Substitutions in a minibinder against elongation factor P hydroxylase

The target is elongation factor P hydroxylase from Gammaproteobacteria, possibly a single domain of it.

Target sequence: MNSAIPSSRGLDAEEIASIFNAQFFEKYKTCLKGGAAEPLYEPAHGDAPAQIHFRDDYASSALHEVAHWCIAGPARRQQLDYGYWYNPDGRSGEAQAKFLQAEARPQALEWFFACAAGVTFRLSLDNLDAPNDPEMTRTFAAAVLEEARSFSQGGLPLRAQCFFEALRALSGACPKAESLRLTEADLR

The site is mostly helical, taking in target residues from Glu15 to Phe24 and from Leu158 to Ser171, with Ser7, Lys27, Tyr28, Gly172 and Lys176 in loops. The 66-residue binder meets it with its second and third helices and the loop between them.

Starting binder sequence: MEKYDGMTNKELIEAMKKEAEEGGDLLKILIDFLKLIDSDNPDHRELFKAISDIFDEAFKRREAEQ

The predicted pose of the binder on its target:
Amino acid sequence: MNSAIPSSRGLDAEEIASIFNAQFFEKYKTCLKGGAAEPLYEPAHGDAPAQIHFRDDYASSALHEVAHWCIAGPARRQQLDYGYWYNPDGRSGEAQAKFLQAEARPQALEWFFACAAGVTFRLSLDNLDAPNDPEMTRTFAAAVLEEARSFSQGGLPLRAQCFFEALRALSGACPKAESLRLTEADLR
Amino acid sequence: MEKYDGMTNKELIEAMKKEAEEGGDLLKILIDFLKLIDSDNPDHRELFKAISDIFDEAFKRREAEQ
Repeated sequence: MNSAIPSSRGLDAEEIASIFNAQFFEKYKTCLKGGAAEPLYEPAHGDAPAQIHFRDDYASSALHEVAHWCIAGPARRQQLDYGYWYNPDGRSGEAQAKFLQAEARPQALEWFFACAAGVTFRLSLDNLDAPNDPEMTRTFAAAVLEEARSFSQGGLPLRAQCFFEALRALSGACPKAESLRLTEADLR
Repeated sequence: MEKYDGMTNKELIEAMKKEAEEGGDLLKILIDFLKLIDSDNPDHRELFKAISDIFDEAFKRREAEQ
């Protein structure tokens, strides 16, 4: 028998969705589903559960959408969300500040999930008008790192903590959340 | 699956540990127990804490059995 140690491994999108659905379908009437061309959140309607659609079959896309879902309050979870709900004029300084406010905390959470799932984390700046601006990238990275430090010190939101631990349990990829220390070097 | 009906938290933790120790499919075990846990229920807090420890031990034991 080639019984290699069940070593840490990156979870795939189907495993991630199975974990999410097991944890949150009954309590939140919400399921996670791949295969979309673009991310989409559909709130519950009638007997149909809310659906978080992530792009294609990418594990990182699934984690990204769950991170936003974990931050979203009850009112936002009652709204249809195409992932583009921000000021379309992203060239203003106000629009950039709103992007940082809206994205830094969810992407810090996604970073924890990526570690827990054994998936590579990369910053996402696709919603900015200047996606290749090195100064904006550095500013955003600093904001994400500061949010990650806040999570390390104060803990993850409840749904996120539960999801993190379930991912970590299956992957074996990282220490428990209270022991995880994310740094600038980890963003490279 | 109704095999966990009526179990206390202690009994559920022992059942999960036993299935993991017996070489069961770790994804299936995790899914089965996640469906039983209400993440907002403080009586289930010990179950959440136990999951990580049980699976860490399962990885170690399967390593030792090579």

All structures here are models, and every effect on binding comes from calculation rather than experiment. Each variant is compared with its parent, the best design up to that point.

The first substitution, F59R, replaces a phenylalanine in the binder's third helix that rests against target Ser171 and Gly172. Predicted binding improves greatly, and this variant becomes the parent. Arg59 hydrogen bonds to the backbone of target Ala169, and binder Glu63 now reaches target Ser7. Backbone carbonyls near the end of a helix often lack partners, so a donor probably suits this spot better than a ring, despite the like charge of target Arg168 nearby.

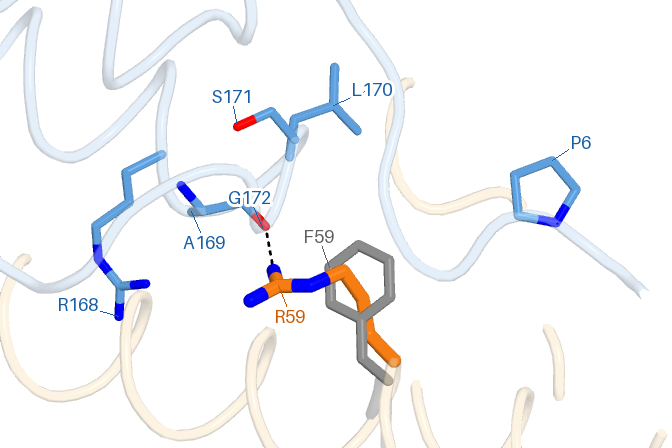
F59R beside target Arg168 to Gly172, with the old side chain gray, the new one orange and target residues blue. Dashes in these pictures mark polar contacts in a single prediction; the discussion ignores those that don't recur across predictions.

R45P and S52K both alter the third helix, where Arg45 has no steady target contact and Ser52, in this parent, hydrogen bonds to target Arg168. The pair is predicted to be strongly unfavorable for binding and is dropped. No reliable model of the complex emerges. Proline could disrupt the helix and lysine could repel Arg168, but their effects cannot be separated.

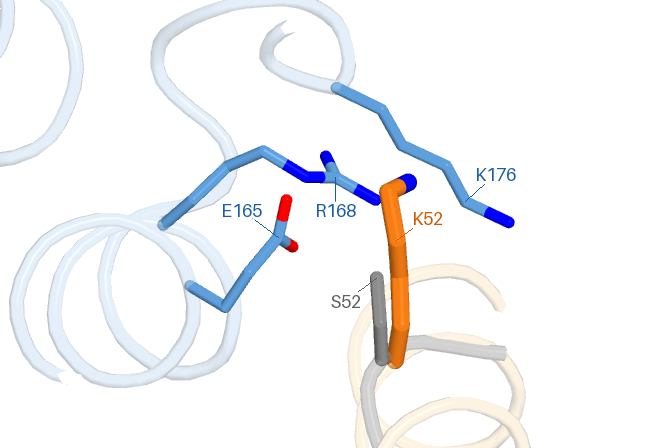
S52K laid onto the parent's pose, near target Glu165, Arg168 and Lys176.

E63R reverses a charge near the binder's C-terminus, where Glu63 lies against target Ser7. The modelled variant looks like neither a better nor a worse binder than the parent, which stays. Arg63 makes the same contact, suggesting that charge matters little here.

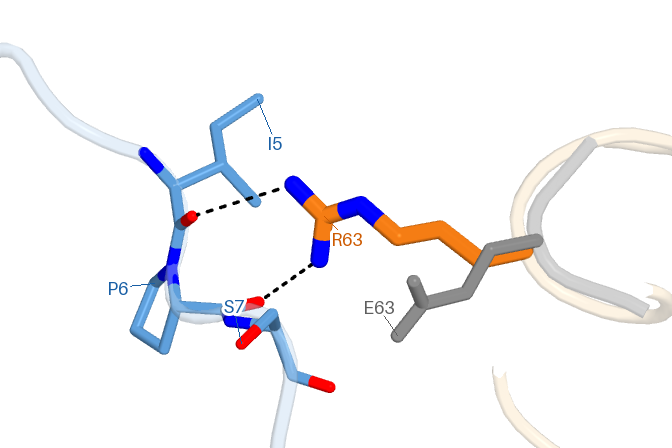
E63R near target Ile5, Pro6 and Ser7.

Next comes L34Y, at a second-helix leucine nestled among target Ile19, Ala22, Gln23 and Ala166. The prediction is sharply reduced binding, so leucine remains. Tyr34 meets target Cys162 instead. Binder Phe48 gains target Glu165, but binder Ile31 loses target Ser18 and Ile19, and binder Lys35 loses target Ala22. The ring probably fits the leucine's space poorly and displaces the helix.

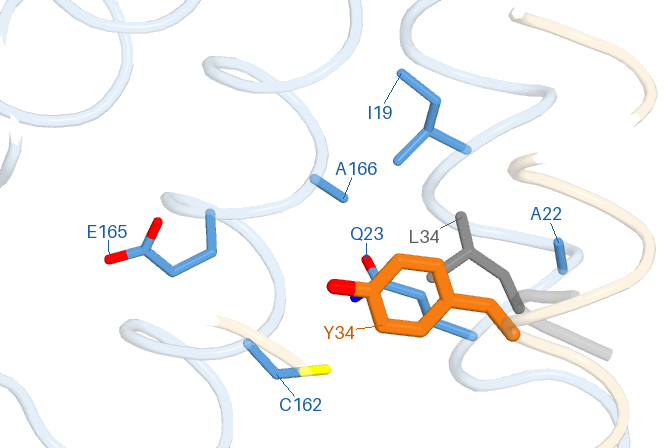
L34Y among target Ile19, Ala22, Gln23, Cys162 and Ala166.

D40F changes a binder loop aspartate that lies against target Lys27 and Leu158, forms a salt bridge with Lys27 and hydrogen bonds to target Tyr28. Computed binding deteriorates badly, and the variant is set aside. Its placement on the target is uncertain. Phenylalanine can make neither the salt bridge nor the hydrogen bond, which likely accounts for the loss.

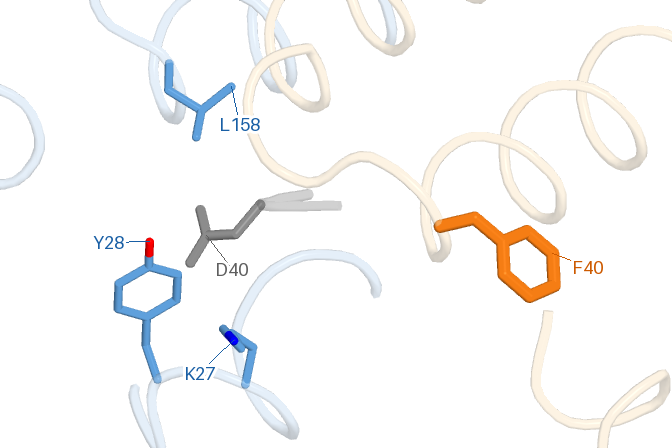
D40F superimposed on the parent's pose, by target Lys27, Tyr28 and Leu158.

D40L puts leucine in place of the same partner of target Lys27 and Tyr28. It is predicted to be highly unfavorable, and Asp40 stays. Again the complex cannot be modelled with confidence. Since a side chain closer to aspartate in shape also fares badly, the missing carboxylate is a likelier cause than ring bulk.

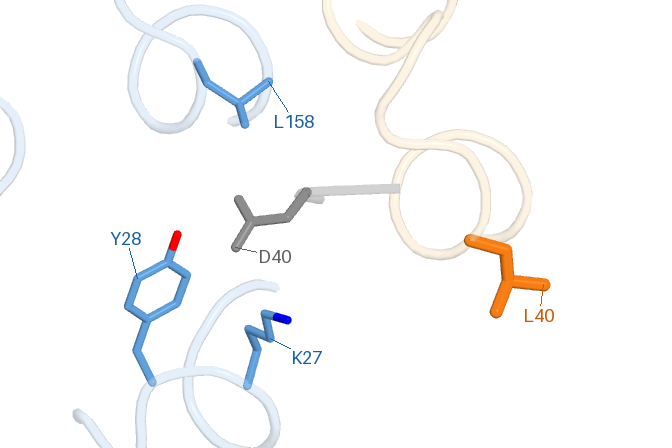
D40L overlaid on the parent's pose, by target Lys27, Tyr28 and Leu158.

N9K lies in the binder's first helix, where Asn9 has no lasting contact with the target. In the models this variant looks like a better binder, and it becomes the parent. Lys9 makes no steady contact either. Elsewhere, binder His44 gains target Cys162 and binder Phe48 gains target Glu165 and Ala166, while binder Ile31, Ser52 and Asp53 lose their contacts with target Ile19, Arg168 and Lys176, respectively. The effect seems indirect, and the contacts do not explain it.

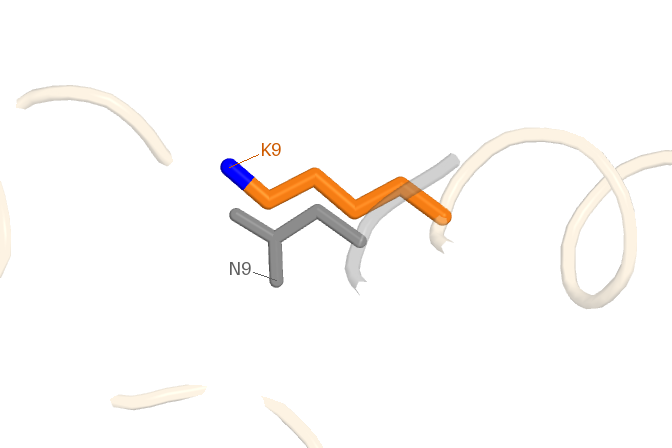
N9K, with no target residue near enough to draw.

L34H and S52R together replace the leucine among target Ile19, Ala22, Gln23 and Ala166 and a serine that now only grazes target Arg168 and Ala169. The calculation calls for much weaker binding, and neither is kept. There is no dependable bound structure. A polar ring in the leucine's place or a positive charge beside Arg168 could each be responsible.

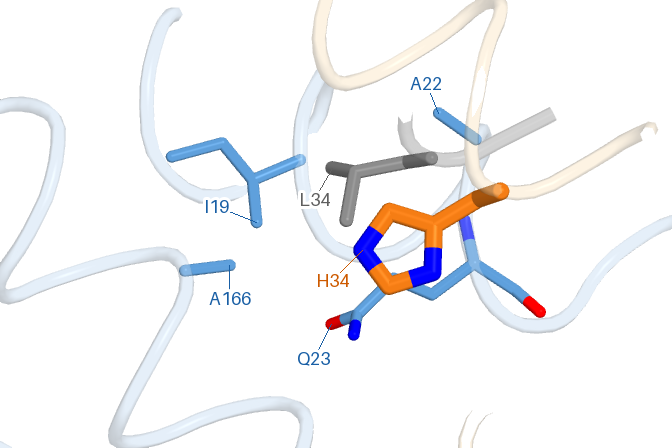
L34H laid onto the parent's pose, among target Ile19, Ala22, Gln23 and Ala166.

Another variant combines D40F with R59Y. In the parent, Asp40 bonds to target Lys27 and Tyr28, and Arg59 to the backbone of target Ala169 and Leu170. Predicted binding falls steeply, and the parent stands. The models give no trustworthy placement. D40F alone did the same in an earlier parent, so this says little about tyrosine at 59.

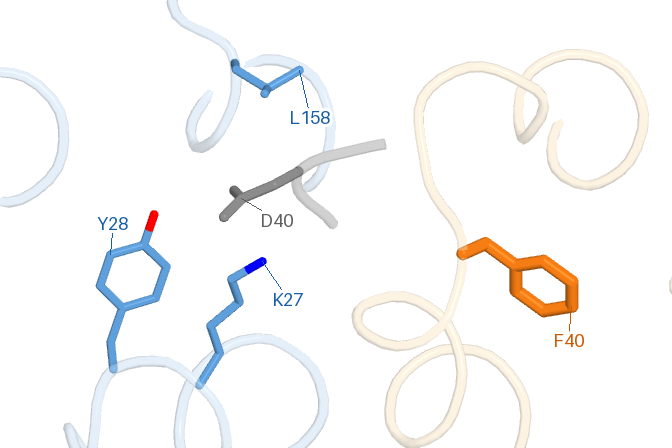
D40F set onto the parent's pose, beside target Lys27, Tyr28 and Leu158.

R59K keeps the positive charge on the residue that hydrogen bonds to the backbone of target Ala169 and Leu170. It is unfavorable for predicted binding, so arginine stays. Lys59 retains only the Leu170 bond, though binder Asp40 gains some packing against target Tyr28. Arginine's broad guanidinium group probably spans neighboring carbonyls better than lysine's amine does.

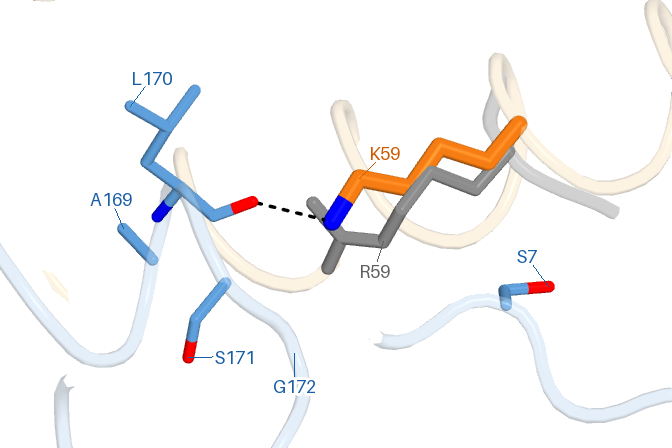
R59K near target Ser7 and Ala169 to Gly172.

S39I and D43E arrive together. Ser39, in the binder's loop, just brushes target Gln23, Lys27, Leu158 and Cys162, while Asp43, in the third helix, has no steady contact. The variant is predicted to be a better binder than the parent, and both substitutions carry forward. Ile39 packs against Cys162, taking over from binder His44, and Glu43 still has no steady partner. Binder Arg45 gains target Leu158, and binder Ser52 and Asp53 recover their bonds to target Arg168 and Lys176. Better nonpolar packing at 39 is a plausible reason, but neither substitution is tested alone.

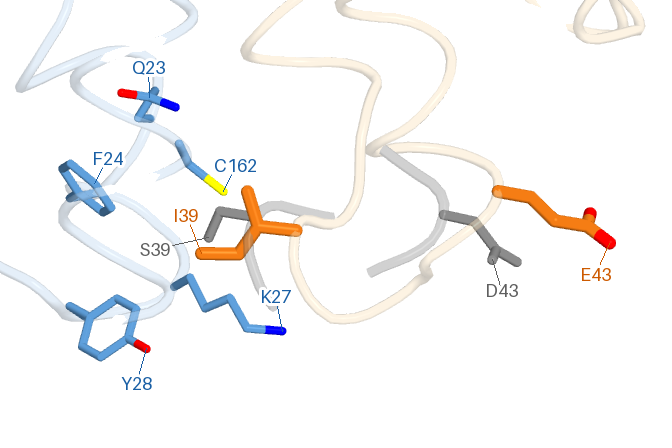
S39I and D43E, with target Gln23, Phe24, Lys27, Tyr28 and Cys162.

K35I replaces a second-helix lysine resting on target Ala22. The models show no real effect on binding, and the parent is retained. Ile35 covers Ala22 too, so a hydrocarbon surface may be all this contact needs. Binder Ser52 and Asp56 lose their bonds to target Arg168, and binder Asp53 its salt bridge to target Lys176, without evident net cost.

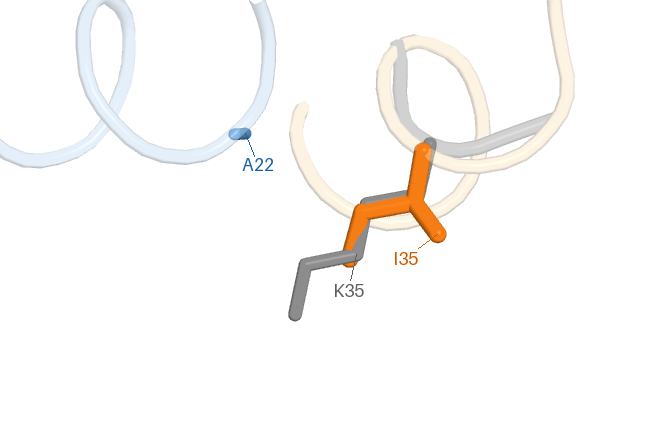
K35I beside target Ala22.

L27H and L34V change two second-helix leucines, the first against target Leu170 and the second among target Ile19, Ala22, Gln23 and Ala166. Binding deteriorates markedly in the prediction, and both leucines stay. His27 keeps Leu170 and adds target Glu15, while Val34 no longer reaches Ile19 or Ala166. Binder Leu30 gains target Ala169 and Leu170, and binder Arg59 shifts from target Arg168 toward Gly172. Valine may underfill the space, though the histidine could share the blame.

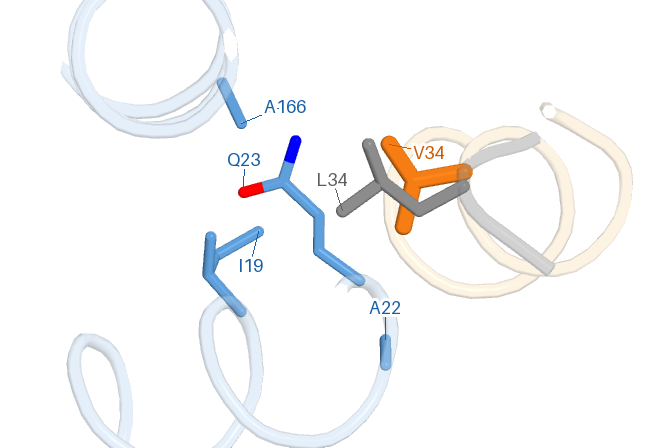
L34V among target Ile19, Ala22, Gln23 and Ala166.

K60A trims a third-helix lysine with no regular target partner. It is computed to be neutral for binding and is not adopted. Ala60 has no partner either, as fits a position outside the interface.

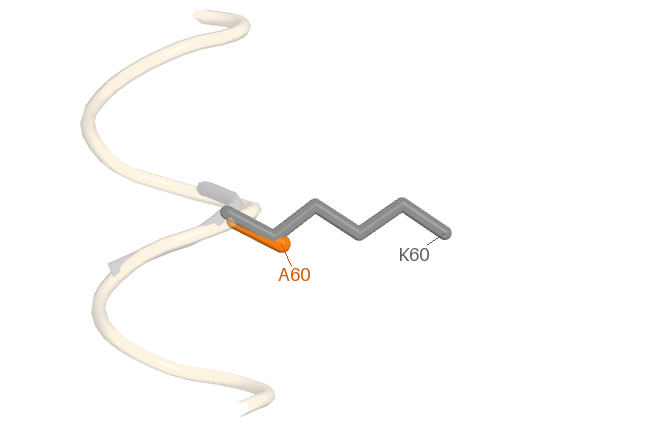
K60A, with no target residue within drawing range.

E63A shortens a binder glutamate that by now only skims target Ser7. The variant is expected to bind about as well as the parent, which stays. Ala63 lightly touches target Ile5 and Ser7. With arginine also tolerated, this position appears peripheral.

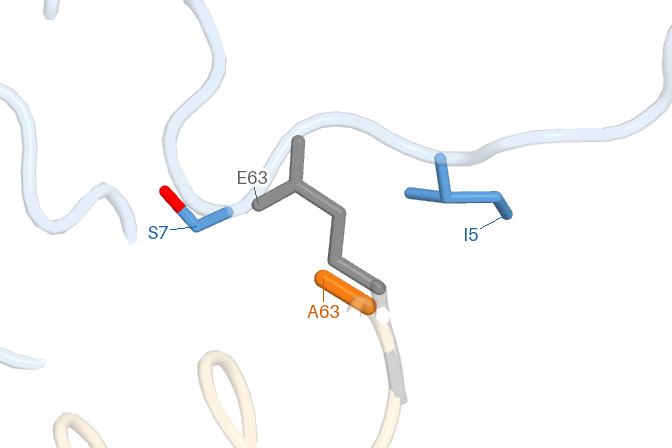
E63A near target Ile5 and Ser7.

K35I, at the lysine on target Ala22, is now paired with R61E, at a third-helix arginine lacking steady target contact. The predicted result is a large drop in binding, and the pair is discarded. No convincing complex forms in the models. Because K35I alone is neutral in this parent, R61E or the combination is implicated, for reasons the contacts do not reveal.

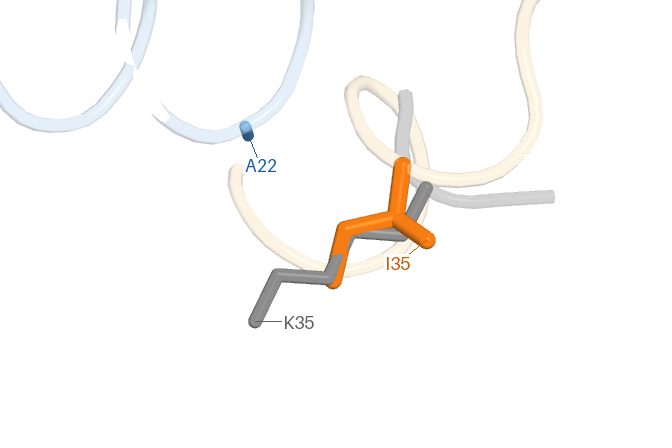
K35I overlaid on the parent's pose, beside target Ala22.

S52V replaces the third-helix serine that hydrogen bonds to target Arg168. Modelled binding becomes far worse, so serine stays. Val52 packs against target Ala169, binder Asp53 loses its salt bridge to target Lys176, and binder Arg59 moves away from Arg168. Those polar bonds lapse harmlessly in other variants, so valine's branched bulk or modest helix preference may matter more.

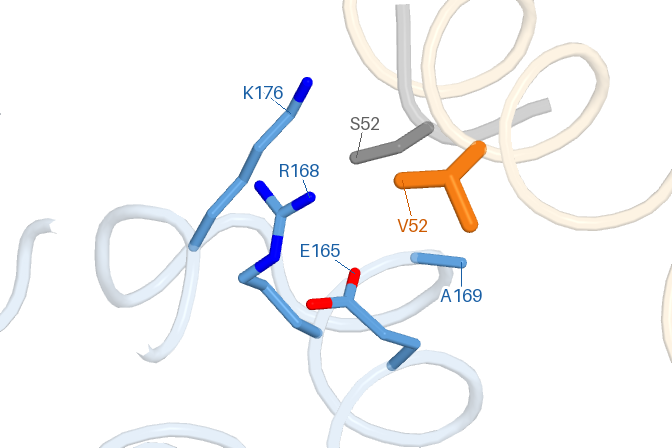
S52V near target Glu165, Arg168, Ala169 and Lys176.

The best design overall carries N9K, S39I, D43E and F59R. It is predicted to bind far better than the starting design, with a confidently modelled interface.

Final binder sequence: MEKYDGMTKKELIEAMKKEAEEGGDLLKILIDFLKLIDIDNPEHRELFKAISDIFDEARKRREAEQ

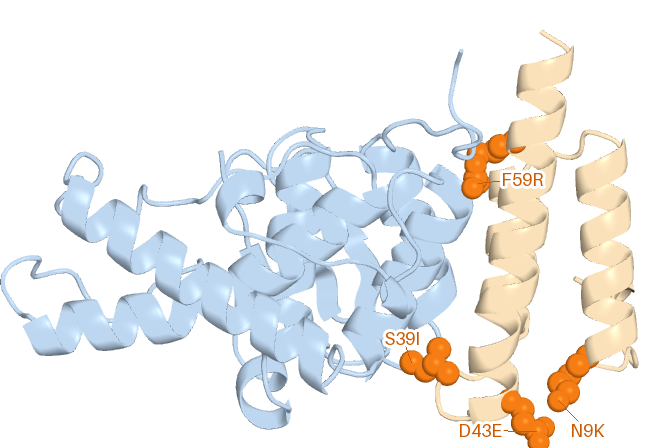
The final complex, with the target pale blue, the binder pale orange and side chains that differ from the start as orange spheres.

The predictions favor a nonpolar center with specific polar groups around it. Binder position 34 does best with leucine, among target Ile19, Ala22, Gln23 and Ala166, and every variant replacing it fares much worse. Binder Leu27, Leu30, Ile31, Phe48 and Phe55 extend that packing, though none is tested alone. In the loop, the models favor aspartate at 40, joining binder Asp38 against target Lys27, and isoleucine at 39 against target Cys162, supported only together with Glu43.

On the third helix, the predictions favor a small, polar serine at 52 and arginine at 59, where it bonds to the backbone of target Ala169 and Leu170. Binder Asp53 and Asp56 complement target Lys176 and Arg168, although those salt bridges come and go. Lys9 helps without a steady contact, while positions 35, 60 and 63 tolerate the single substitutions tried. The models argue against tyrosine at 34, hydrophobic residues at 40, valine at 52 and phenylalanine or lysine at 59. Positive charge at 52, proline at 45, histidine at 27, histidine or valine at 34 and glutamate at 61 also merit caution, though each appears only alongside another substitution.